# Side-chain swaps in a nanobody against a stress-response A/B barrel protein

The site on this stress-response A/B barrel domain-containing protein posed a mixed chemical problem: a binder had to cover nonpolar side chains on helices, strands and loops while accommodating the charged residues among them. All structures and effects on binding came from computation rather than experiment.

Target: MNIYTIYAELAEGVKDKEFVEKITEYFNTLPQLHAFRITRMKLGFRSADLGEWRIDMEFKTMQDLDDAMDRVLYAKDTMQAHIGFAKLVDADSLDHFLYRDWPDEV

Starting nanobody: EVQLQASGGGLVQPGGSLRLSCAASGIILLDFIVSWYRQAPGKQREVVATIAGLMFLKYQDSVEGRFTISRDMAKNTVYLQMNSLKPEDTAVYFCNAKLSYRRGLDYWGQGTQVTVSS

In silico complex, binder last:
């Protein structure tokens, strides 16, 4: 599994429910997305300066991830849904990572 | 030594198009939050578009649907495609690269002038 992880803060005045609704609308436009998880930081034990919200997007293959990236750029439904949730995010807060499973899949 | 170079500005008629480029040396833009800003005479600098990570794009409401931010990782360059240009888009455009939560890693390029007039 390939896991694209984003840490973010919400833009000023944004309600949690609105963000979750909008980003879920976006996820629903991605047929390549295997699973997703939305979590919030409960307690930080290190001085990592990461956003409170953690979004995990799971893709079975790197091709699925690449096809999802293409949808964000070129597919009208995905573009509009992405715009909808992106307005609710403080873009300057973003950190992103790509993880793979242990052990590596054969 | 980090350098960001914004280019591609010019004079264009209303409804026209321009493509701005922000080429970087000394950093890899993929690691950064990259934004286009603009500043019109007598106004404060404002963010126009942002690209971050693999899939995150954000636009100012006034340019949504007309402007597109993109990048070429091999050329270490971020672009702003500006379509359906209006006189109110007239400004100096700047690119910016920053890391989240790191105060000292905020780099600015020199601006490129965009003028939209008859």
């Amino acid at each position: 599994m390939n896991i694209y992880t984003i840490y973010a803060e919400l833009a000023e005045g944004v309600k949690d429910k609105e963000f979750v609704e909008k980003i879920t609308e976006y996820f629903n436009t991605l047929p390549q997305l295997h699973a997703f998880r939305i979590t919030r930081m409960k307690l930080g034990f290190r001085s990592a300066d990461l956003g409170e919200w953690r979004i995990d997007m799971e893709f079975k293959t790197m091709q699925d991830l690449d096809d999802a990236m293409d949808r964000v750029l070129y597919a009208k439904d995905t573009m509009q849904a992405h715009i909808g949730f992106a307005k609710l995010v403080d873009a300057d807060s973003l950190d992103h990572f790509l993880y793979r499973d242990w052990p590596d899949e054969v | 030594e980090v350098q960001l170079q914004a280019s591609g500005g010019g004079l264009v008629q209303p409804g026209g198009s321009l493509r701005l480029s922000c080429a970087a040396s000394g950093i890899i833009l993929l690691d950064f939050i990259v934004s286009w800003y603009r500043q019109a005479p007598g106004k404060q600098r404002e963010v126009v578009a942002t690209i971050a990570g693999l899939m995150f794009l954000k636009y100012q409401d006034s340019v949504e649907g007309r402007f597109t931010i993109s990048r070429d990782m091999a050329k270490n360059t971020v672009y702003l495609q500006m379509n359906s240009l209006k006189p109110e888009d007239t400004a100096v455009y700047f690119c910016n690269a920053k890391l989240s939560y790191r105060r000292g890693l905020d780099y600015w390029g020199q601006g490129t002038q965009v003028t939209v007039s008859s």

Numbering ran sequentially along each chain, without an antibody scheme. Initially, the binder's CDR2 loop lay against mostly nonpolar target residues, its framework paired with target Lys87, and CDR3 reached target Asp92 and Asp95. Each variant was made from the current lead, the best design up to that point.

## 1. I33M/L57I

I33M/L57I ranked far lower than the starting design. Binder Ile33 in CDR1 had packed against target Asp92 and Leu94, and binder Leu57 against target Val72. Branching nearer the backbone may have disturbed the main-chain hydrogen bond from Leu57 to target His82, but the variant could not be placed reliably.

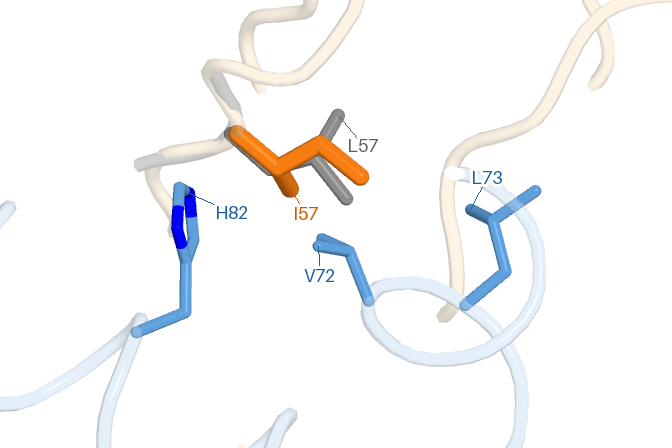
L57I is shown with the old side chain gray, the new one orange, and target Val72, Leu73 and His82 blue. Only one of the repeated predictions is pictured each time, with dashes for its possible hydrogen bonds; the text goes by what most predictions agree on, which may be fewer bonds.

## 2. F56W/L57F

F56W/L57F was predicted to be strongly deleterious. Binder Phe56 had occupied a nonpolar patch formed by target Phe85, Ala86, Val89, Ala91 and Leu94. Enlarging it and its neighbor together plausibly overcrowded this surface, although no dependable complex emerged to show how.

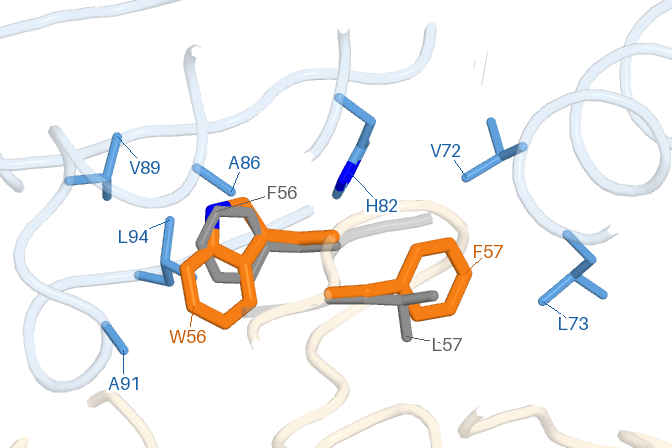
F56W/L57F is shown with target Val72, His82, Ala86, Val89 and Leu94.

## 3. L30N/K98Q

L30N/K98Q scored far below the current lead, with no trustworthy binding geometry. Binder Leu30 had lacked a steady contact, whereas binder Lys98 had formed a salt bridge with target Asp92. Neutral glutamine could not supply that charge pairing, a possible cause of the decline.

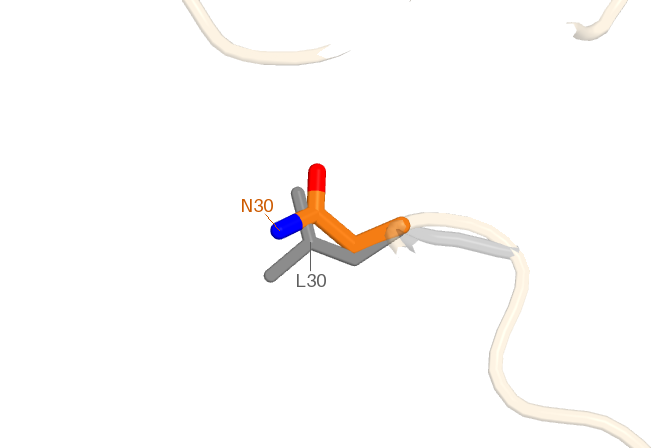
L30N is overlaid on the earlier pose, with no target residue close enough to draw.

## 4. T50V/G53V

T50V/G53V was computed to be highly unfavorable, and its placement was uncertain. Binder Thr50 had rested on target Ala91, while binder Gly53 had grazed target Tyr4 and His96. Valine nearly matched threonine in size, so crowding or backbone strain at the former glycine seemed the likelier problem.

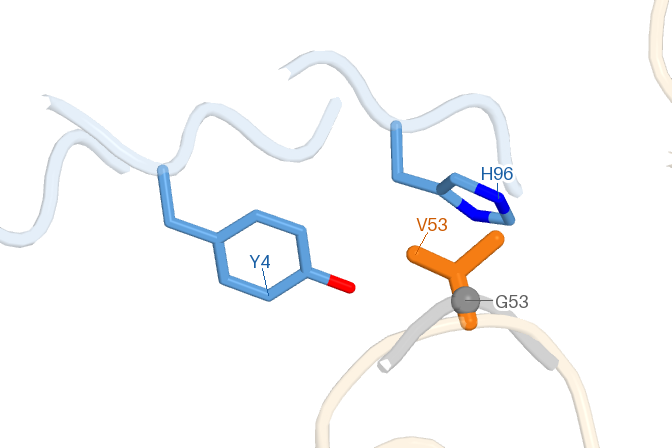
G53V is overlaid on the earlier pose beside target Tyr4 and His96.

## 5. M55R/Y101G

M55R/Y101G was predicted to be roughly neutral and was not carried forward. Binder Met55 had packed against target Tyr4, Met57, Ala68, Met69 and Val72, with a backbone hydrogen bond to His82. Arginine kept only Met69 and Val72, but added target Leu73 and a salt bridge to Asp70, perhaps in compensation. Binder Tyr101 had brushed target Asp49 and Asp95; glycine brushed only Asp49.

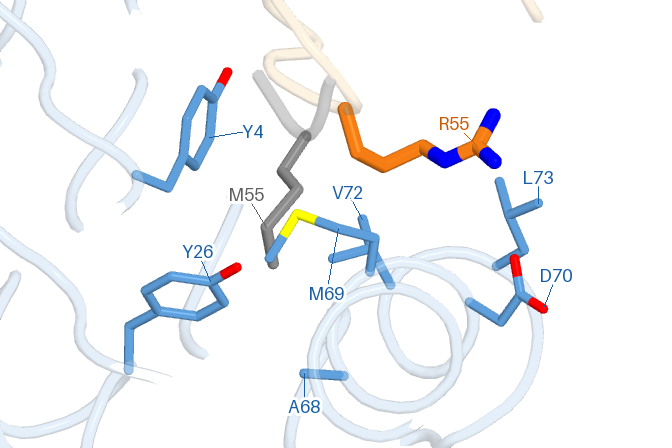
M55R is shown among target Tyr4, Met69, Asp70, Val72 and Leu73.

## 6. T50R/K98Y

T50R/K98Y was predicted to be severely damaging and gave no reliable complex. Tyrosine removed the charge with which binder Lys98 had engaged target Asp92. Arginine may also have been too long for the space binder Thr50 had filled beside target Ala91.

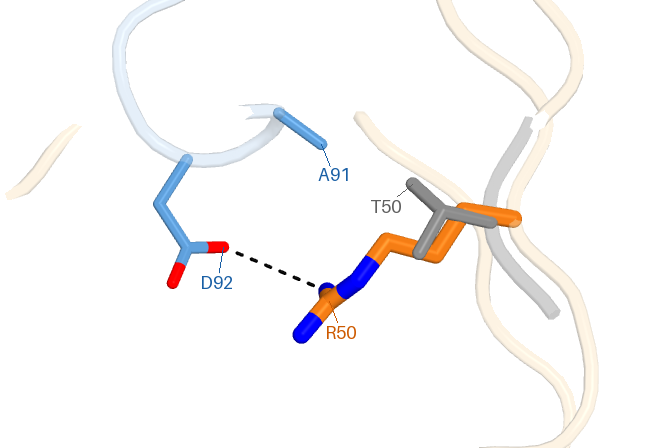
T50R is shown beside target Ala91 and Asp92.

## 7. I33V/F56Y

With I33V/F56Y, the nanobody ranked much lower, and its new contacts were unresolved. Shortening binder Ile33 may have loosened its packing against target Asp92 and Leu94. The hydroxyl added to binder Phe56 may have lacked a partner around target Val89 and Ala91.

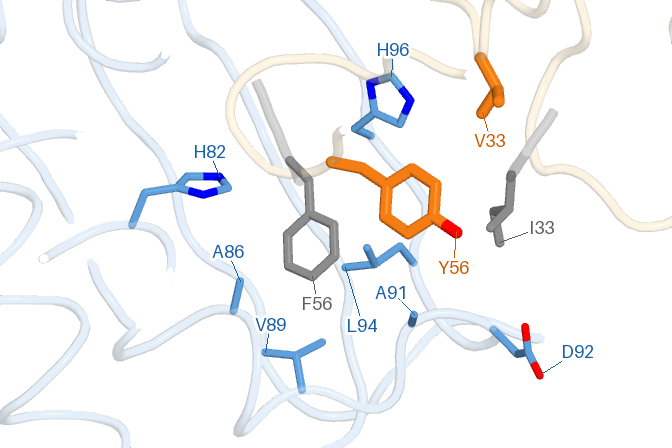
I33V/F56Y is shown with target Val89, Ala91, Asp92 and Leu94.

## 8. L30N/T50L

L30N/T50L scored far below the current lead and could not be positioned with confidence. Binder Leu30 had no persistent contact to lose, suggesting trouble from extra bulk where binder Thr50 had met target Ala91. An effect of asparagine on CDR1 shape remained possible.

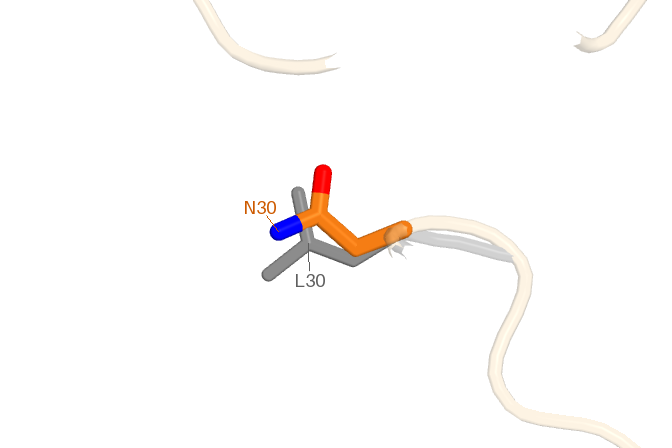
L30N is superimposed on the earlier pose, with no target residue within drawing range.

## 9. I33Y/G53I

I33Y/G53I was computed to be very unfavorable, leaving the binding mode unclear. Both swaps added bulk, where binder Ile33 had met target Asp92 and Leu94 and where binder Gly53 had approached target Tyr4 and His96. Either could have obstructed a close fit.

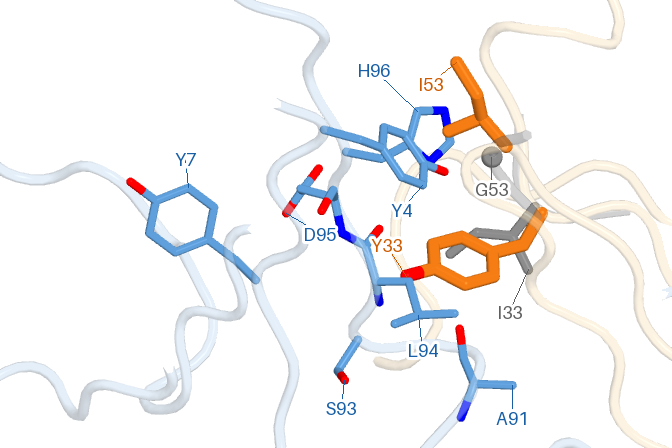
I33Y/G53I is overlaid on the earlier pose near target Tyr4, Leu94 and His96.

## 10. L30I/Y101R

L30I/Y101R ranked higher and became the current lead. Binder position 30, previously without a steady partner, formed a backbone hydrogen bond to target His96. Binder Arg101 packed against target Asp49, which tyrosine had only skimmed. A positive side chain plausibly suited this acidic region, though neither swap was tested alone.

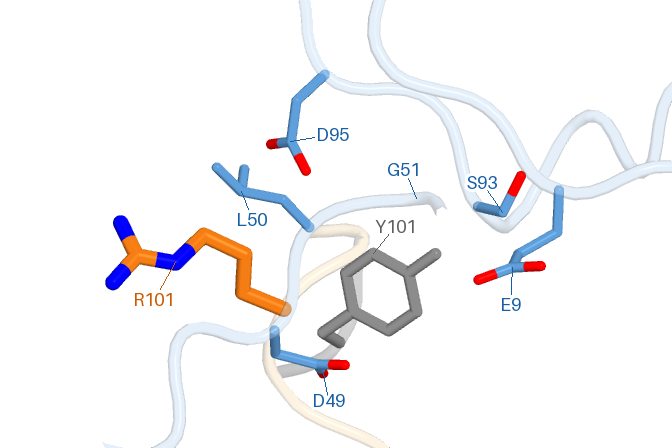
Y101R is shown with target Glu9, Asp49, Leu50, Ser93 and Asp95.

## 11. I30T/G53Q

I30T/G53Q scored far below the new lead. Binder Ile30 and Gly53 had both made backbone hydrogen bonds to target His96. Gln53 packed against that histidine and hydrogen-bonded to it, but Thr30 scarcely reached it. Binder Ser100 also lost its bond to target Asp95, and binder Arg101 its packing against target Asp49. These losses apparently outweighed the local gain.

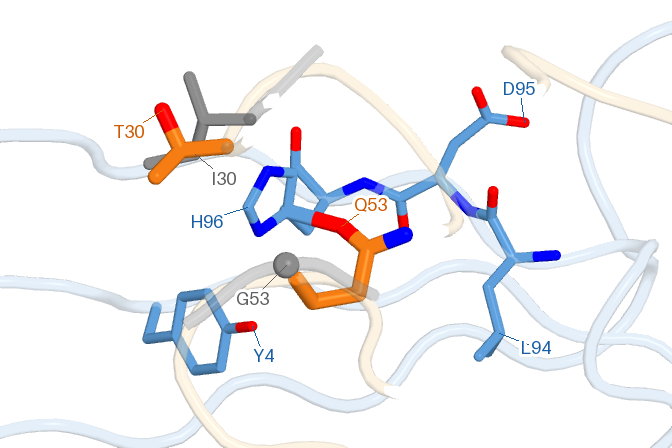
I30T/G53Q is shown with target Tyr4, Leu94, Asp95 and His96.

## 12. S100M/R101F

S100M/R101F was predicted to be highly deleterious, with no credible pose. Binder Ser100 had touched target Ser93 and hydrogen-bonded to Asp95, while binder Arg101 had lain against target Asp49. Nonpolar replacements were probably poor partners for these carboxylates.

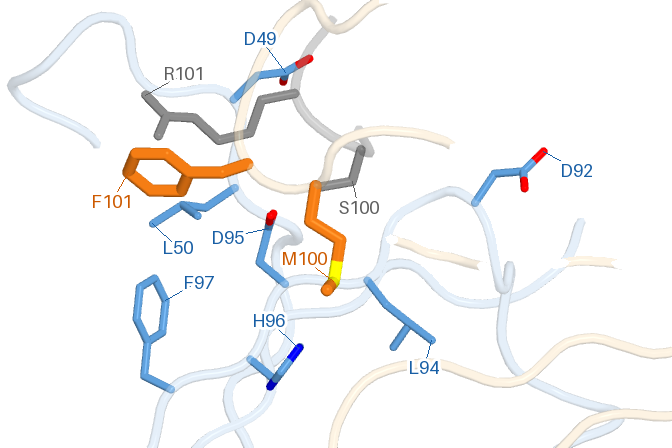
S100M/R101F is shown near target Asp49, Leu50, Asp92 and Asp95.

## 13. F56I/R101K

The F56I/R101K variant ranked far lower, and its interface was undetermined. Lysine preserved the charge of binder Arg101, which had contacted target Asp49. Isoleucine was the more drastic change, probably unable to cover target Phe85, Val89 and Leu94 as the flat ring of binder Phe56 had.

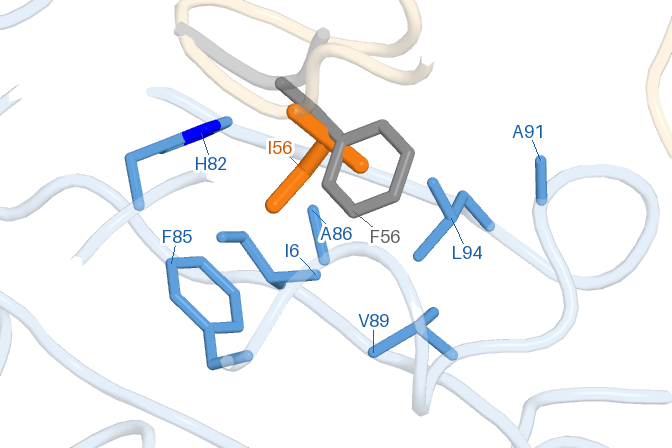
F56I is shown among target Phe85, Ala86, Val89, Ala91 and Leu94.

## 14. F56R/R101D

F56R/R101D was computed to be strongly unfavorable. Without a dependable structure, the explanation rested on chemistry: binder Arg56 would bring charge into the nonpolar patch that phenylalanine had filled, and binder Asp101 could repel target Asp49.

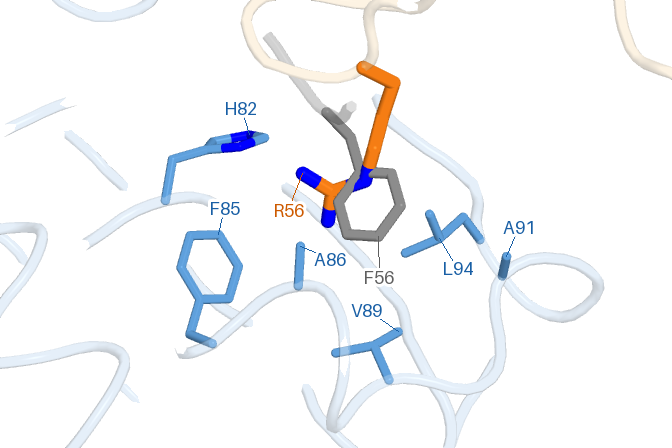
F56R is shown with target His82, Phe85, Val89 and Leu94.

## 15. T50Y/L54I

T50Y/L54I was predicted to be very damaging and lacked a convincing pose. Binder Leu54 had packed against target Tyr4, Leu65 and Met69, with its backbone hydrogen-bonded to Tyr4. Isoleucine may have distorted that fit, or binder Tyr50 may have crowded target Ala91.

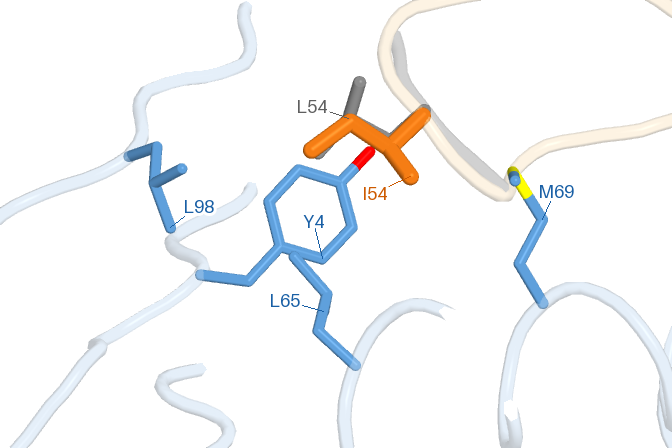
L54I is shown beside target Tyr4, Leu65, Met69 and Leu98.

## 16. L54I/F56R

Combining L54I/F56R gave a variant that scored far below the current lead and had no settled orientation. It altered adjacent binder residues that had covered nonpolar surface around target Met69 and Val89. Both swaps had appeared in other low-ranking pairs, so their separate costs remained unknown.

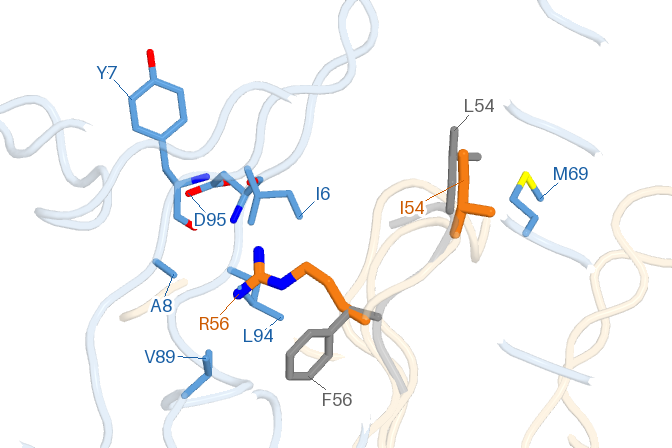
L54I/F56R is overlaid on the earlier pose near target Met69, Val89 and Leu94.

## 17. I33T/G53R

I33T/G53R ranked much lower, with its contacts left uncertain. Threonine offered less nonpolar surface where binder Ile33 had touched target Asp92. Arginine may have displaced the backbone through which binder Gly53 had bonded to target His96.

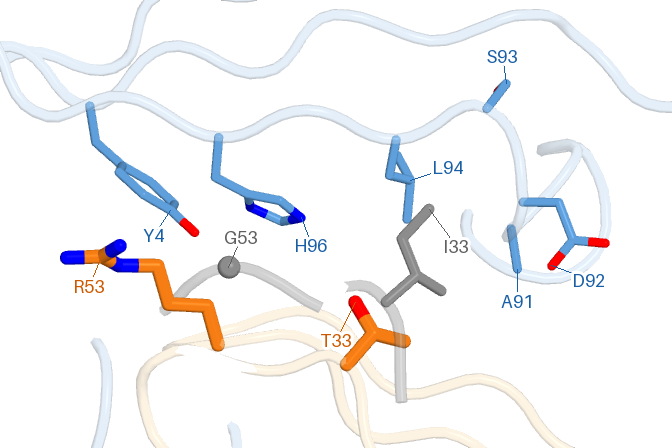
I33T/G53R is shown with target Tyr4, Asp92, Leu94 and His96.

## 18. L99Q/R102G

L99Q/R102G was predicted to be beneficial and became the current lead. Binder position 99 had no steady contact before or after, and glycine gave up the faint touch of binder Arg102 on target Asp49, so local contacts did not explain the gain.

Elsewhere, binder Ser100 gained a hydrogen bond to the backbone of target Ser93, and binder Arg101 and Met55 picked up packing against target Leu50 and Val72, respectively. Binder Thr50 lost contact with target Ala91. The swaps may have let CDR3 settle more favorably.

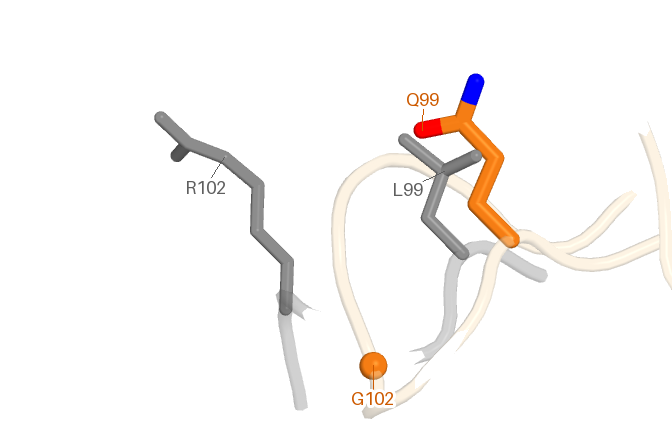
L99Q/R102G is shown, with no target residue near enough to include.

## 19. G53D/L54F

G53D/L54F was predicted to be severely deleterious, and no reliable arrangement was found. Aspartate may have disrupted the backbone bond from binder Gly53 to target His96. Phenylalanine may have been too large for the place binder Leu54 had held among target Tyr4, Leu65 and Met69.

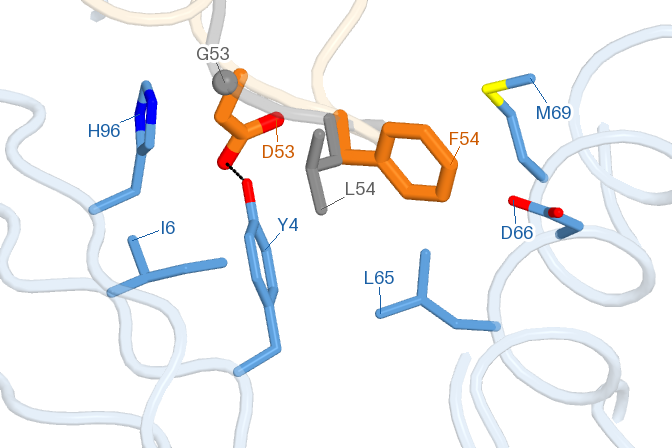
G53D/L54F is shown with target Tyr4, Leu65, Met69 and His96.

## Final design and target preferences

The best design carried L30I/L99Q/Y101R/R102G and ranked far higher than the start, with a confidently predicted interface.

Final nanobody: EVQLQASGGGLVQPGGSLRLSCAASGIILIDFIVSWYRQAPGKQREVVATIAGLMFLKYQDSVEGRFTISRDMAKNTVYLQMNSLKPEDTAVYFCNAKQSRGRGLDYWGQGTQVTVSS

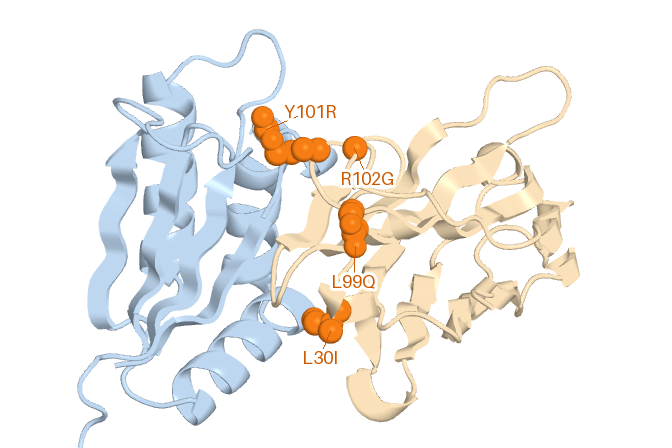
The final complex is shown with the target pale blue, the binder pale orange and the changed side chains as orange spheres.

The predictions favored a closely fitted nonpolar CDR2. Binder Leu54, Met55 and Leu57 covered the surface around target Tyr4, Met69 and Val72, while binder Phe56 filled the patch around target Val89. Backbone hydrogen bonds to target Tyr4, His82 and His96 secured the modelled loop, with glycine preferred at binder position 53. Position 55 showed some latitude, accepting arginine alongside Y101G.

Around this core, the models favored complementary polar groups. Binder Asp61 and Glu64 paired with target Lys87, binder Lys98 with target Asp92, and binder Ser100 and Arg103 with target Asp95. Binder Arg101 ultimately formed salt bridges with target Glu9 and Asp49.

Because every swap came paired, individual preferences remained inferences. The predictions nonetheless argued against replacing binder Ile33, Gly53, Leu54 or Phe56, enlarging Thr50, or removing the positive and hydrogen-bonding CDR3 side chains that engaged the target's acidic residues.